# A minibinder for the YD repeat-containing protein of Caenispirillum bisanense

Target sequence: MSDTAPPAPVSIAVPAGGCIRHFVTYSGIRLPLKLVTPLEDDQLDNRNTFFRGTFDALDRLVACEKLVYGTVELTHRYAYHGDGTILARAEVTGPDGEIKVIAFDETGAPAAG

Starting binder: NNYDVFLIENEITGLGPALAIYDKKNDKYYVGPYPPKLKYNAEEVDEKEYKKILKEYKYEPYDVDEEELQ

Predicted complex (target, then binder):
């Protein structure tokens, strides 16, 4: 009889050597999101809203999901230039399934889409 | 009060509006999601980045009580 739904199954493939971490929220206003306030697995049952981050072997955030009442409401997917930390592409998928794609050049500036 | 605050339209994240906050007393600049807590979800940035953000985004002055930021 729990009022909290279980988290949605992970649908995002974890890269080899990567991992999944959970967080309370994010900071800043730029992409990729900077997820903050880590949560341990046993802290998820008490929360209606949290963020799930998928990281690659270089500890870069490659996907971010906002979970609300066990449903993924928003997804970001990130690709980077080479093995560095400069984004090449971000996909933002909202709750209605609409996808917005932002491309970035090798300096980190938005590229013409 | 001790803060100049702007509400920023941040369409990139899909996560809603953001704030740009200047702490006049300590000469420090912050950006973060609404609602902001300076010690929680506001990222400190240098003046150069702060000004760059304000040039990139549509913004307007925003009234906030100092207590709301803590």
């Amino acid at each position: 009889m729990s009022d909290t739904a279980p988290p949605a199954p992970v649908s995002i493939a974890v890269p080899a050597g990567g991992c999944i971490r959970h967080f309370v929220t994010y900071s800043g206003i730029r992409l990729p999101l900077k997820l903050v306030t880590p949560l341990e697995d046993d802290q998820l049952d008490n929360r209606n809203t949290f963020f799930r981050g998928t990281f690659d072997a270089l500890d870069r955030l490659v996907a971010c999901e906002k979970l609300v009442y066990g449903t993924v409401e928003l997804t970001h997917r990130y690709a980077y230039h080479g093995d560095g930390t400069i984004l090449a592409r971000a996909e933002v998928t909202g709750p209605d399934g609409e996808i917005k794609v932002i491309a970035f050049d090798e300096t980190g500036a938005p590229a013409a889409g | 009060n001790n803060y100049d605050v702007f509400l920023i339209e941040n369409e990139i994240t899909g996560l809603g509006p953001a704030l740009a906050i200047y702490d006049k007393k300590n000469d420090k600049y912050y950006v973060g999601p609404y609602p902001p807590k300076l010690k929680y979800n506001a990222e400190e940035v240098d003046e150069k980045e702060y000004k760059k953000i304000l040039k990139e985004y549509k913004y307007e002055p925003y009234d906030v009580d100092e207590e709301e930021l803590q």

All structures and effects on binding described here were computational predictions, not measurements.

## The loop around binder position 12 and the helix

The first step was Ile12→Leu. Carrying it, the binder formed a predicted interaction with the target that matched that of the running best, the starting design. Ile12 had rested against target Leu31 and Ile102, whereas leucine kept only Ile102, and binder Asn10 lost its hydrogen bond to the target's Ile29 backbone. These losses carried no evident cost, but the mutation was not kept.

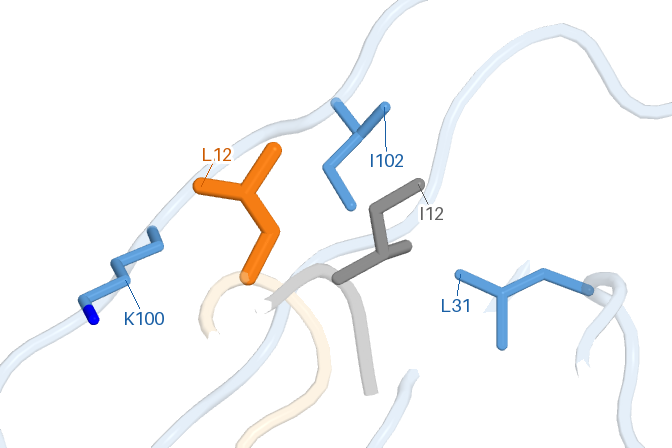
Ile12→Leu beside target Leu31, Lys100 and Ile102, with the old side chain gray, the new one orange and target residues blue. Only one of the repeated predictions is pictured each time, with dashes for its possible hydrogen bonds; a bond that most other predictions lack is treated as absent in the text.

Lys52→Gln, in the binder's helix, brought no appreciable change in predicted binding. Both side chains only grazed target Arg30, which suggested that this charge mattered little. Lys52 stayed.

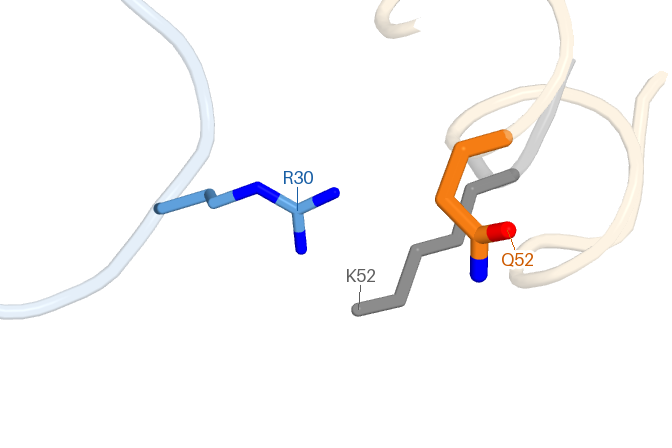
Lys52→Gln near target Arg30.

## The target loop from Thr25 to Arg30

Relative to the running best, Asn41→Arg strengthened the modelled association with the target. Asparagine, in a binder loop, had merely skimmed target Thr25 through Gly28. Arginine hydrogen-bonded to Thr25, and its backbone paired with that of Gly28, while binder Glu43 gained a hydrogen bond and packing with target Ser27. A longer hydrogen-bond donor seemed to suit this polar stretch, and Arg41 was carried forward.

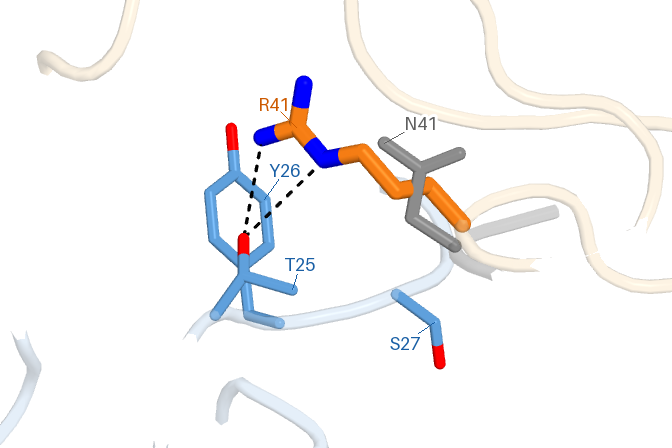
Asn41→Arg with target Thr25, Tyr26 and Ser27.

The variant combining Ile53→Lys and Tyr57→Ile was expected to show weaker binding than the running best. Both original residues had leaned on target Ile29. Lys53 still did, but Ile57 made no lasting contact. Binder Asn10 and Thr13 gained packing, while Asn10 lost its hydrogen bond, Ala18 left Ile29 and Pro33 left target Ser27. Poorer nonpolar cover for Ile29 was a plausible cause, though neither mutation could be blamed alone. Both were dropped.

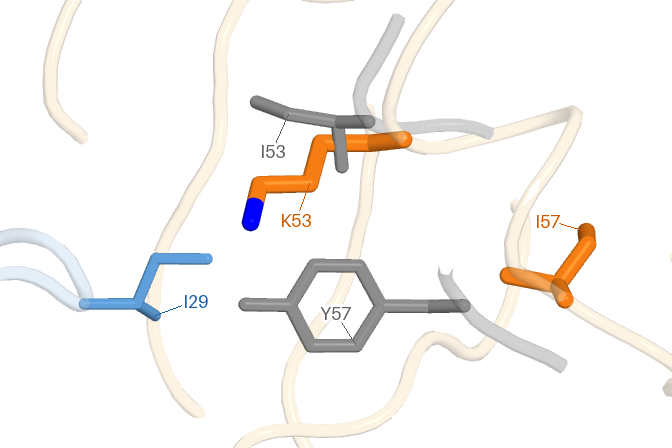
Ile53→Lys and Tyr57→Ile around target Ile29, with the old binder laid onto the new pose.

Gly32→Ala, in the binder's third strand, was classified as affinity-enhancing in the prediction. Like glycine, alanine hardly met target Gly28 and Ile29, so the gains lay nearby: binder Pro33 settled against Gly28, and Arg41 added packing on target Thr25 and a hydrogen bond to the Tyr26 backbone. Replacing a flexible glycine may have steadied the strand. Ala32 joined the running best.

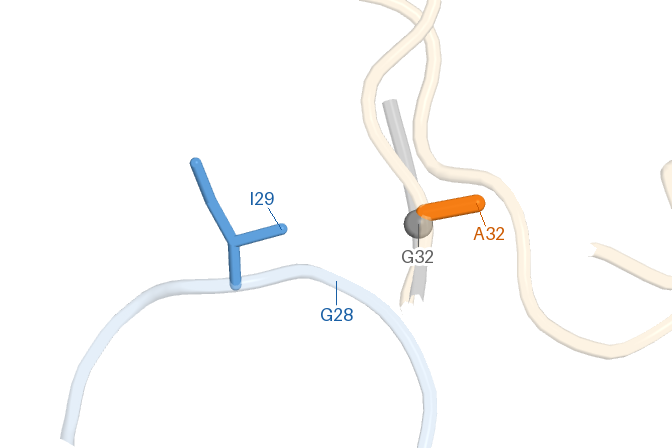
Gly32→Ala beside target Gly28 and Ile29.

For the Glu49→Ser variant, the interface was predicted to bind worse. From the binder's helix, glutamate had formed a salt bridge with target Arg30. Serine, short and uncharged, held no contact, and the missing charge pair probably explained the decline. Glu49 was retained.

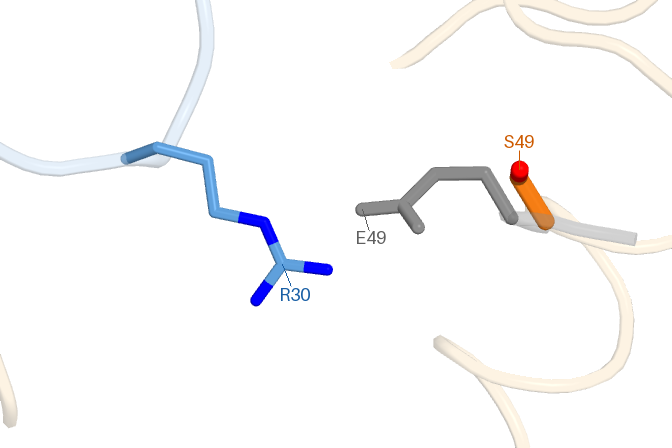
Glu49→Ser opposite target Arg30.

## The binder's loop at positions 11 to 15, third strand and helix

Carrying Glu11→Met, the binder formed a weaker computed interaction than the running best did. The backbone of Glu11 had hydrogen-bonded to target Lys100. Methionine had no persistent contact, and binder Tyr57 also came off target Ile29. Since the lost bond belonged to the main chain, the side chain may have acted by shifting the loop. The mutation was discarded.

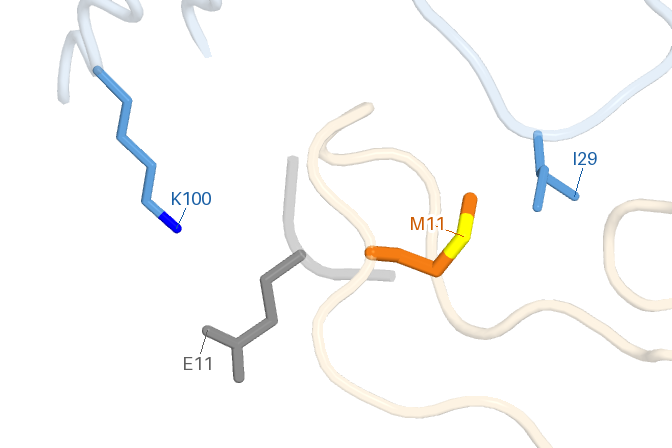
Glu11→Met with target Ile29 and Lys100.

Val31→Ile together with Pro33→Val gave a far worse predicted binder. In the third strand, Val31 had lain against target Ile29, and Pro33 against Tyr26, Ser27 and Gly28. The variant could not be placed on the target with confidence, so its contacts offered no explanation. Extra bulk or loss of the rigid proline ring might have spoiled a close fit, and neither mutation was kept.

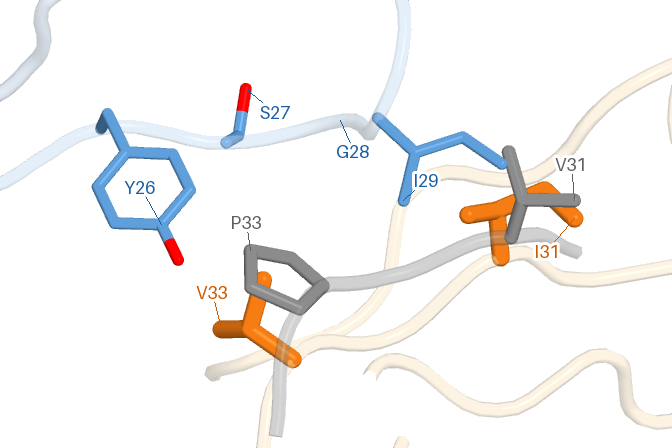
Val31→Ile and Pro33→Val with target Tyr26, Ser27, Gly28 and Ile29.

Relative to the running best, Leu15→Met with Glu49→Pro weakened the predicted association. Methionine preserved the leucine's contacts in a hydrophobic patch of target Tyr26, Leu33, Phe51 and Leu74, but proline gave up the Arg30 salt bridge. Binder Thr13 gained target Leu33, and Tyr57 lost Ile29. The earlier serine result made position 49 the likelier cause, although methionine was not tested alone. The pair was set aside.

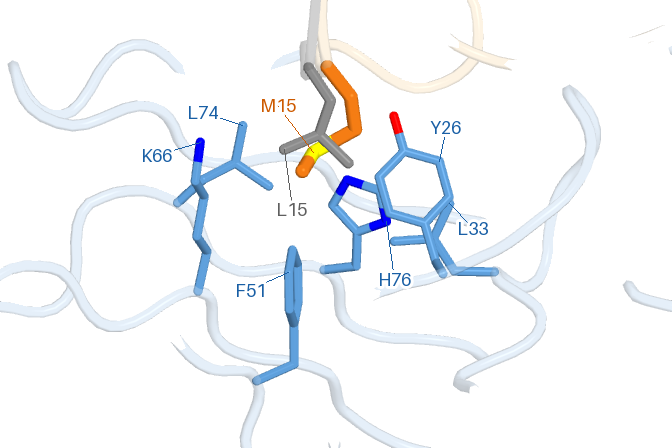
Leu15→Met among target Tyr26, Leu33, Phe51, Lys66, Leu74 and His76.

The Ala32→Val variant was expected to bind about on par with the running best. Valine only brushed target Ile29, while binder Ala18 lost its packing there and Glu43 lost its hydrogen bond to target Ser27. The position apparently tolerated a larger side chain without profiting from it, and alanine remained.

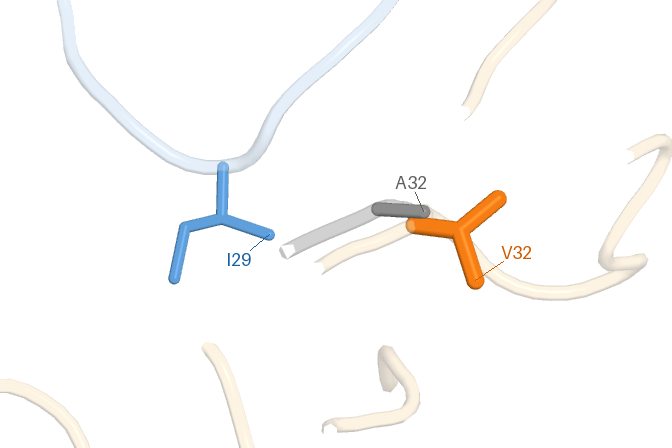
Ala32→Val near target Ile29.

Thr13→Val was computed to be affinity-reducing. Valine has nearly the shape of threonine and still touched target Leu31, but the backbone hydrogen bond to target His76 disappeared. The threonine hydroxyl may have helped hold the loop in position for that bond, so Thr13 stayed.

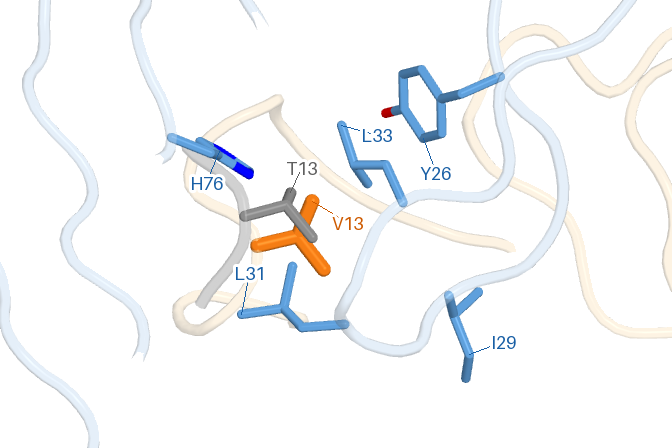
Thr13→Val with target Tyr26, Ile29, Leu31, Leu33 and His76.

With Val31→Ile and Glu49→Gln, the modelled interface bound far worse. Ile31 still met target Ile29, but neutral Gln49 scarcely reached Arg30 and the salt bridge was gone. Binder Ile53 also left Ile29, and Tyr57 lost a hydrogen bond it had been making to Arg30. Both variants containing Ile31 had now fallen steeply, hinting at crowding, but that mutation was never isolated. Neither change was adopted.

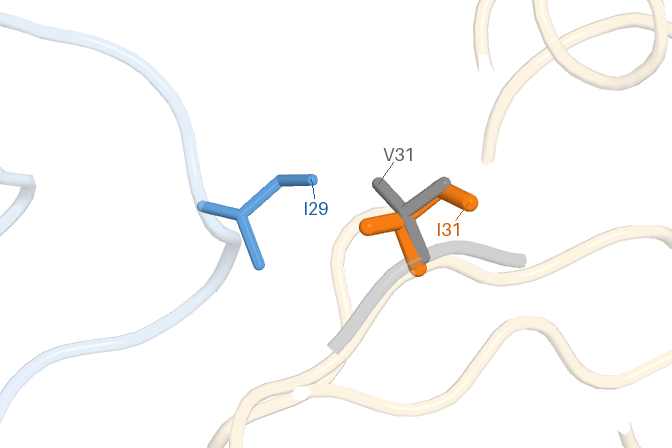
Val31→Ile against target Ile29.

Carrying Leu15→Val, the binder made a weaker predicted interaction than the running best. Of the leucine's target partners, valine retained Leu33 and lost Tyr26, Phe51 and Leu74. It was presumably too short to span the patch, and leucine was kept.

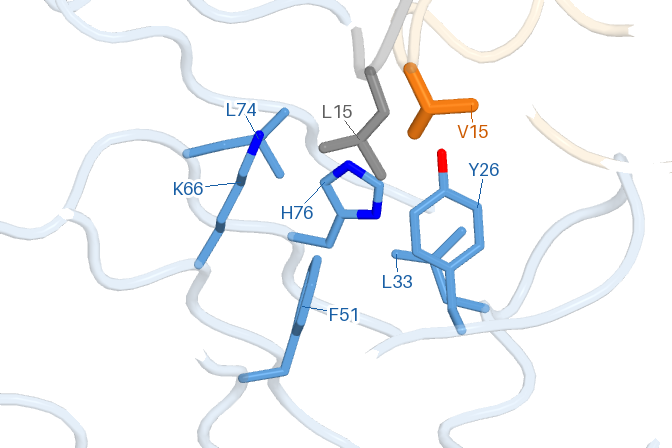
Leu15→Val facing target Tyr26, Leu33, Phe51, Lys66, Leu74 and His76.

## The binder's loops along the interface

Tyr40→Gln yielded a better binder in the prediction. In the running best, this loop tyrosine had made only glancing contact with target Ser27 and Val36. Glutamine lay against target Thr25 and hydrogen-bonded to Thr37. A flexible amide seemed a better partner for these threonines than a bulky ring, and Gln40 was carried forward.

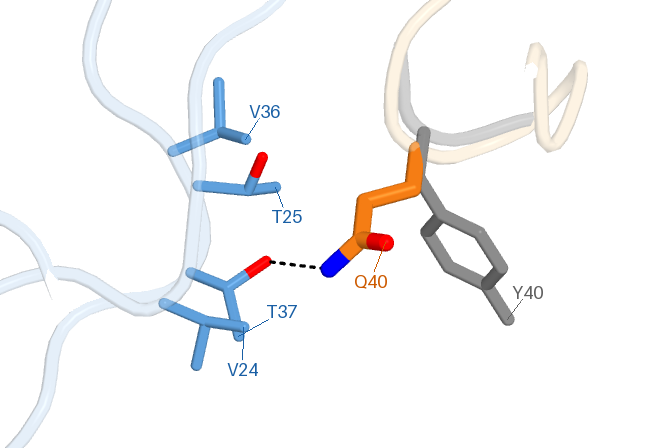
Tyr40→Gln with target Val24, Thr25, Val36 and Thr37.

Relative to the new running best, Leu15→Pro weakened the computed association. Within the target's hydrophobic patch, proline reached only Leu74. Binder Thr13 lost its backbone bond to target His76, and Glu43 lost its packing and salt bridge with target Lys34. Proline probably underfilled the patch, as valine had, and may also have bent the loop. It was not kept.

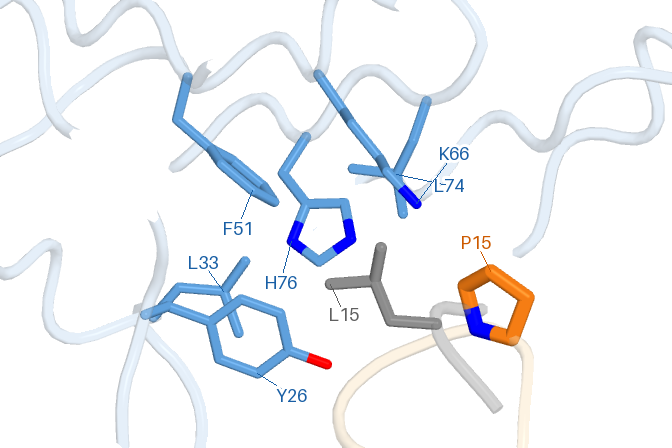
Leu15→Pro facing target Tyr26, Leu33, Phe51, Lys66, Leu74 and His76.

The Tyr57→Pro variant was expected to show much weaker binding than the running best. Just beyond the helix, tyrosine had both covered target Ile29 and hydrogen-bonded to Arg30. Proline did neither, and the binder's Ile53 contact with Ile29 and Glu56 salt bridge to Arg30 vanished too. Like isoleucine earlier, it apparently lacked the reach of tyrosine, and it may have disturbed the end of the helix. Tyr57 remained.

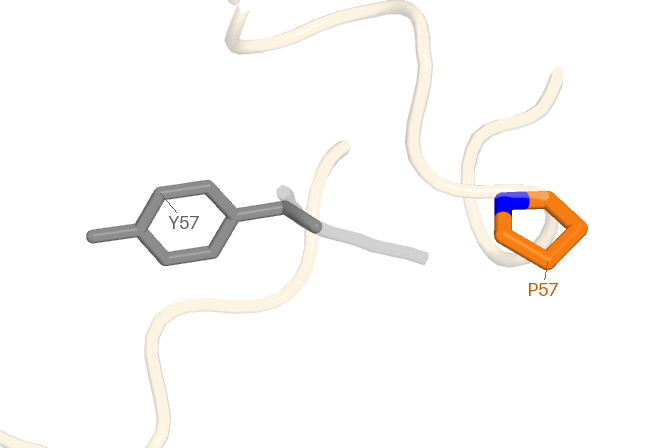
Tyr57→Pro, with the old binder laid onto the new pose and no target residue close enough to be drawn.

Thr13→Gln fell into the affinity-reducing class by prediction. Glutamine hydrogen-bonded to the target's Ile29 backbone and touched Leu31, but forfeited the backbone bond to His76. Binder Ile12, Glu43 and Tyr57 lost their packing on target Leu31, Lys34 and Ile29, respectively. As with valine, the result suggested that threonine supported a particular loop geometry, and the mutation was dropped.

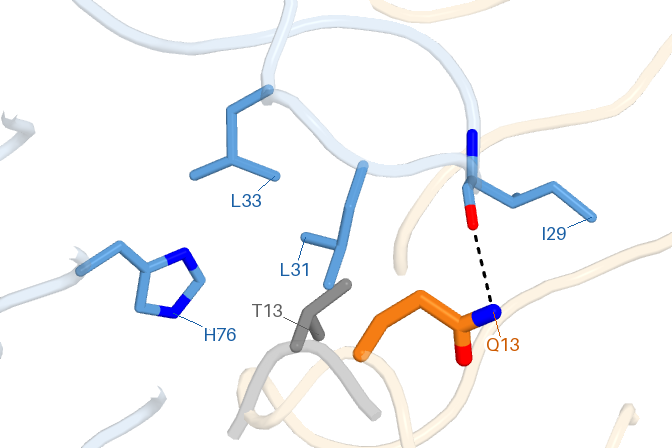
Thr13→Gln with target Ile29, Leu31, Leu33 and His76.

For the variant with Ala18→Gly and Glu43→Asp, the interface was predicted to bind better. In the second strand, glycine gave up most of the alanine's contact with target Ile29. Aspartate kept the hydrogen bond to target Ser27, the packing on Ser27 and Gly28 and the salt bridge to Lys34, losing only the packing on Lys34. The contacts did not explain the gain, and neither mutation could be credited alone. Both were carried forward.

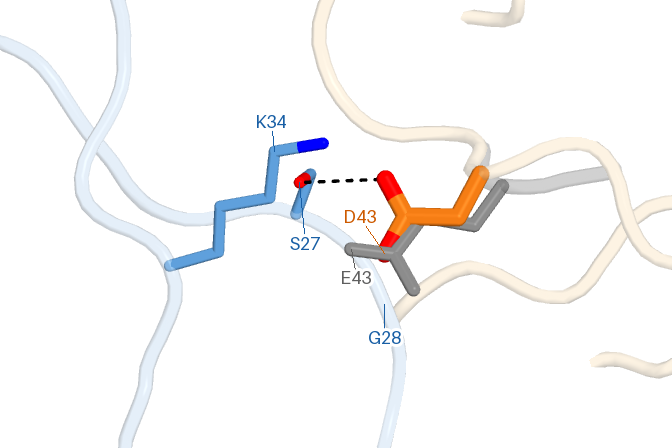
Glu43→Asp with target Ser27, Gly28 and Lys34.

Carrying Arg41→Tyr, the binder formed a far weaker modelled interaction than the running best. Tyrosine lay against target Thr25 and Val36 and kept the backbone pairing with Gly28, but lost the hydrogen bonds to Thr25 and the Tyr26 backbone. Binder Gln40 also left Thr25, and Tyr57 lost its bond to target Arg30. Ring packing apparently could not replace the arginine's polar contacts, so Arg41 stayed.

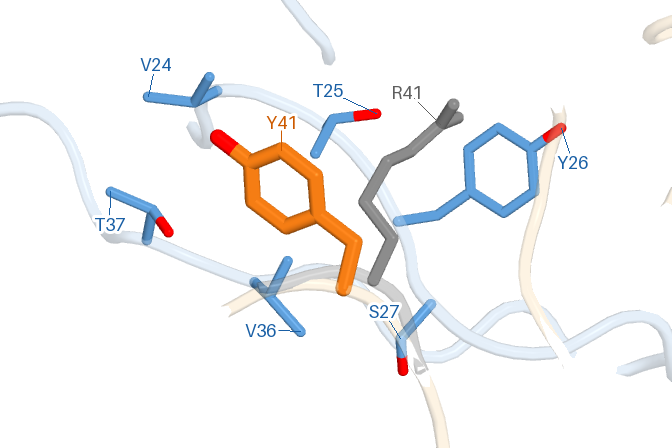
Arg41→Tyr with target Val24, Thr25, Tyr26, Ser27, Val36 and Thr37.

## The whole interface

The best design overall carried Ala18→Gly, Gly32→Ala, Tyr40→Gln, Asn41→Arg and Glu43→Asp. It had a confidently modelled interface and was predicted to bind far better than the start.

Final binder: NNYDVFLIENEITGLGPGLAIYDKKNDKYYVAPYPPKLKQRADEVDEKEYKKILKEYKYEPYDVDEEELQ

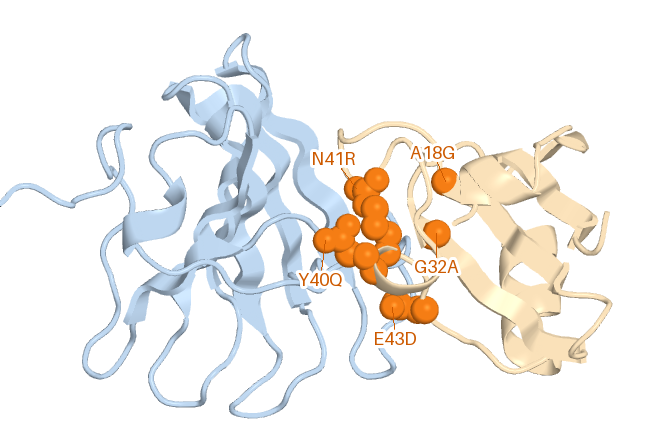
The final complex, with the target pale blue, the binder pale orange and side chains that differ from the start as orange spheres.

The predictions favored a binder that surrounded the target loop from Thr25 to Arg30. Along its polar stretch they preferred long hydrogen-bonding side chains to aromatic rings: Gln40 for target Thr37, and Arg41 for target Thr25 and the neighboring backbone. An acid at binder position 43 linked target Ser27 and Lys34, with Pro33 packed nearby. Target Ile29 took nonpolar cover from binder Ile8, Val31, Ile53 and Tyr57, while target Arg30 paired with acidic Glu49 and Glu56 and the hydrogen-bonding Tyr57. Elsewhere, the models favored a hydrophobic side chain with leucine's reach at position 15 for the patch around target Phe51, and threonine at 13, whose backbone bonded to target His76.

Binder positions 12 and 52 tolerated the substitutions tried, and position 32 did better with alanine than glycine, with no further gain from valine. The predictions argued against removing the charge at 49, shortening the side chain at 15 or 57, replacing Thr13, or putting methionine at 11 or tyrosine at 41. Isoleucine at 31 was also suspect, though it was seen only alongside other mutations.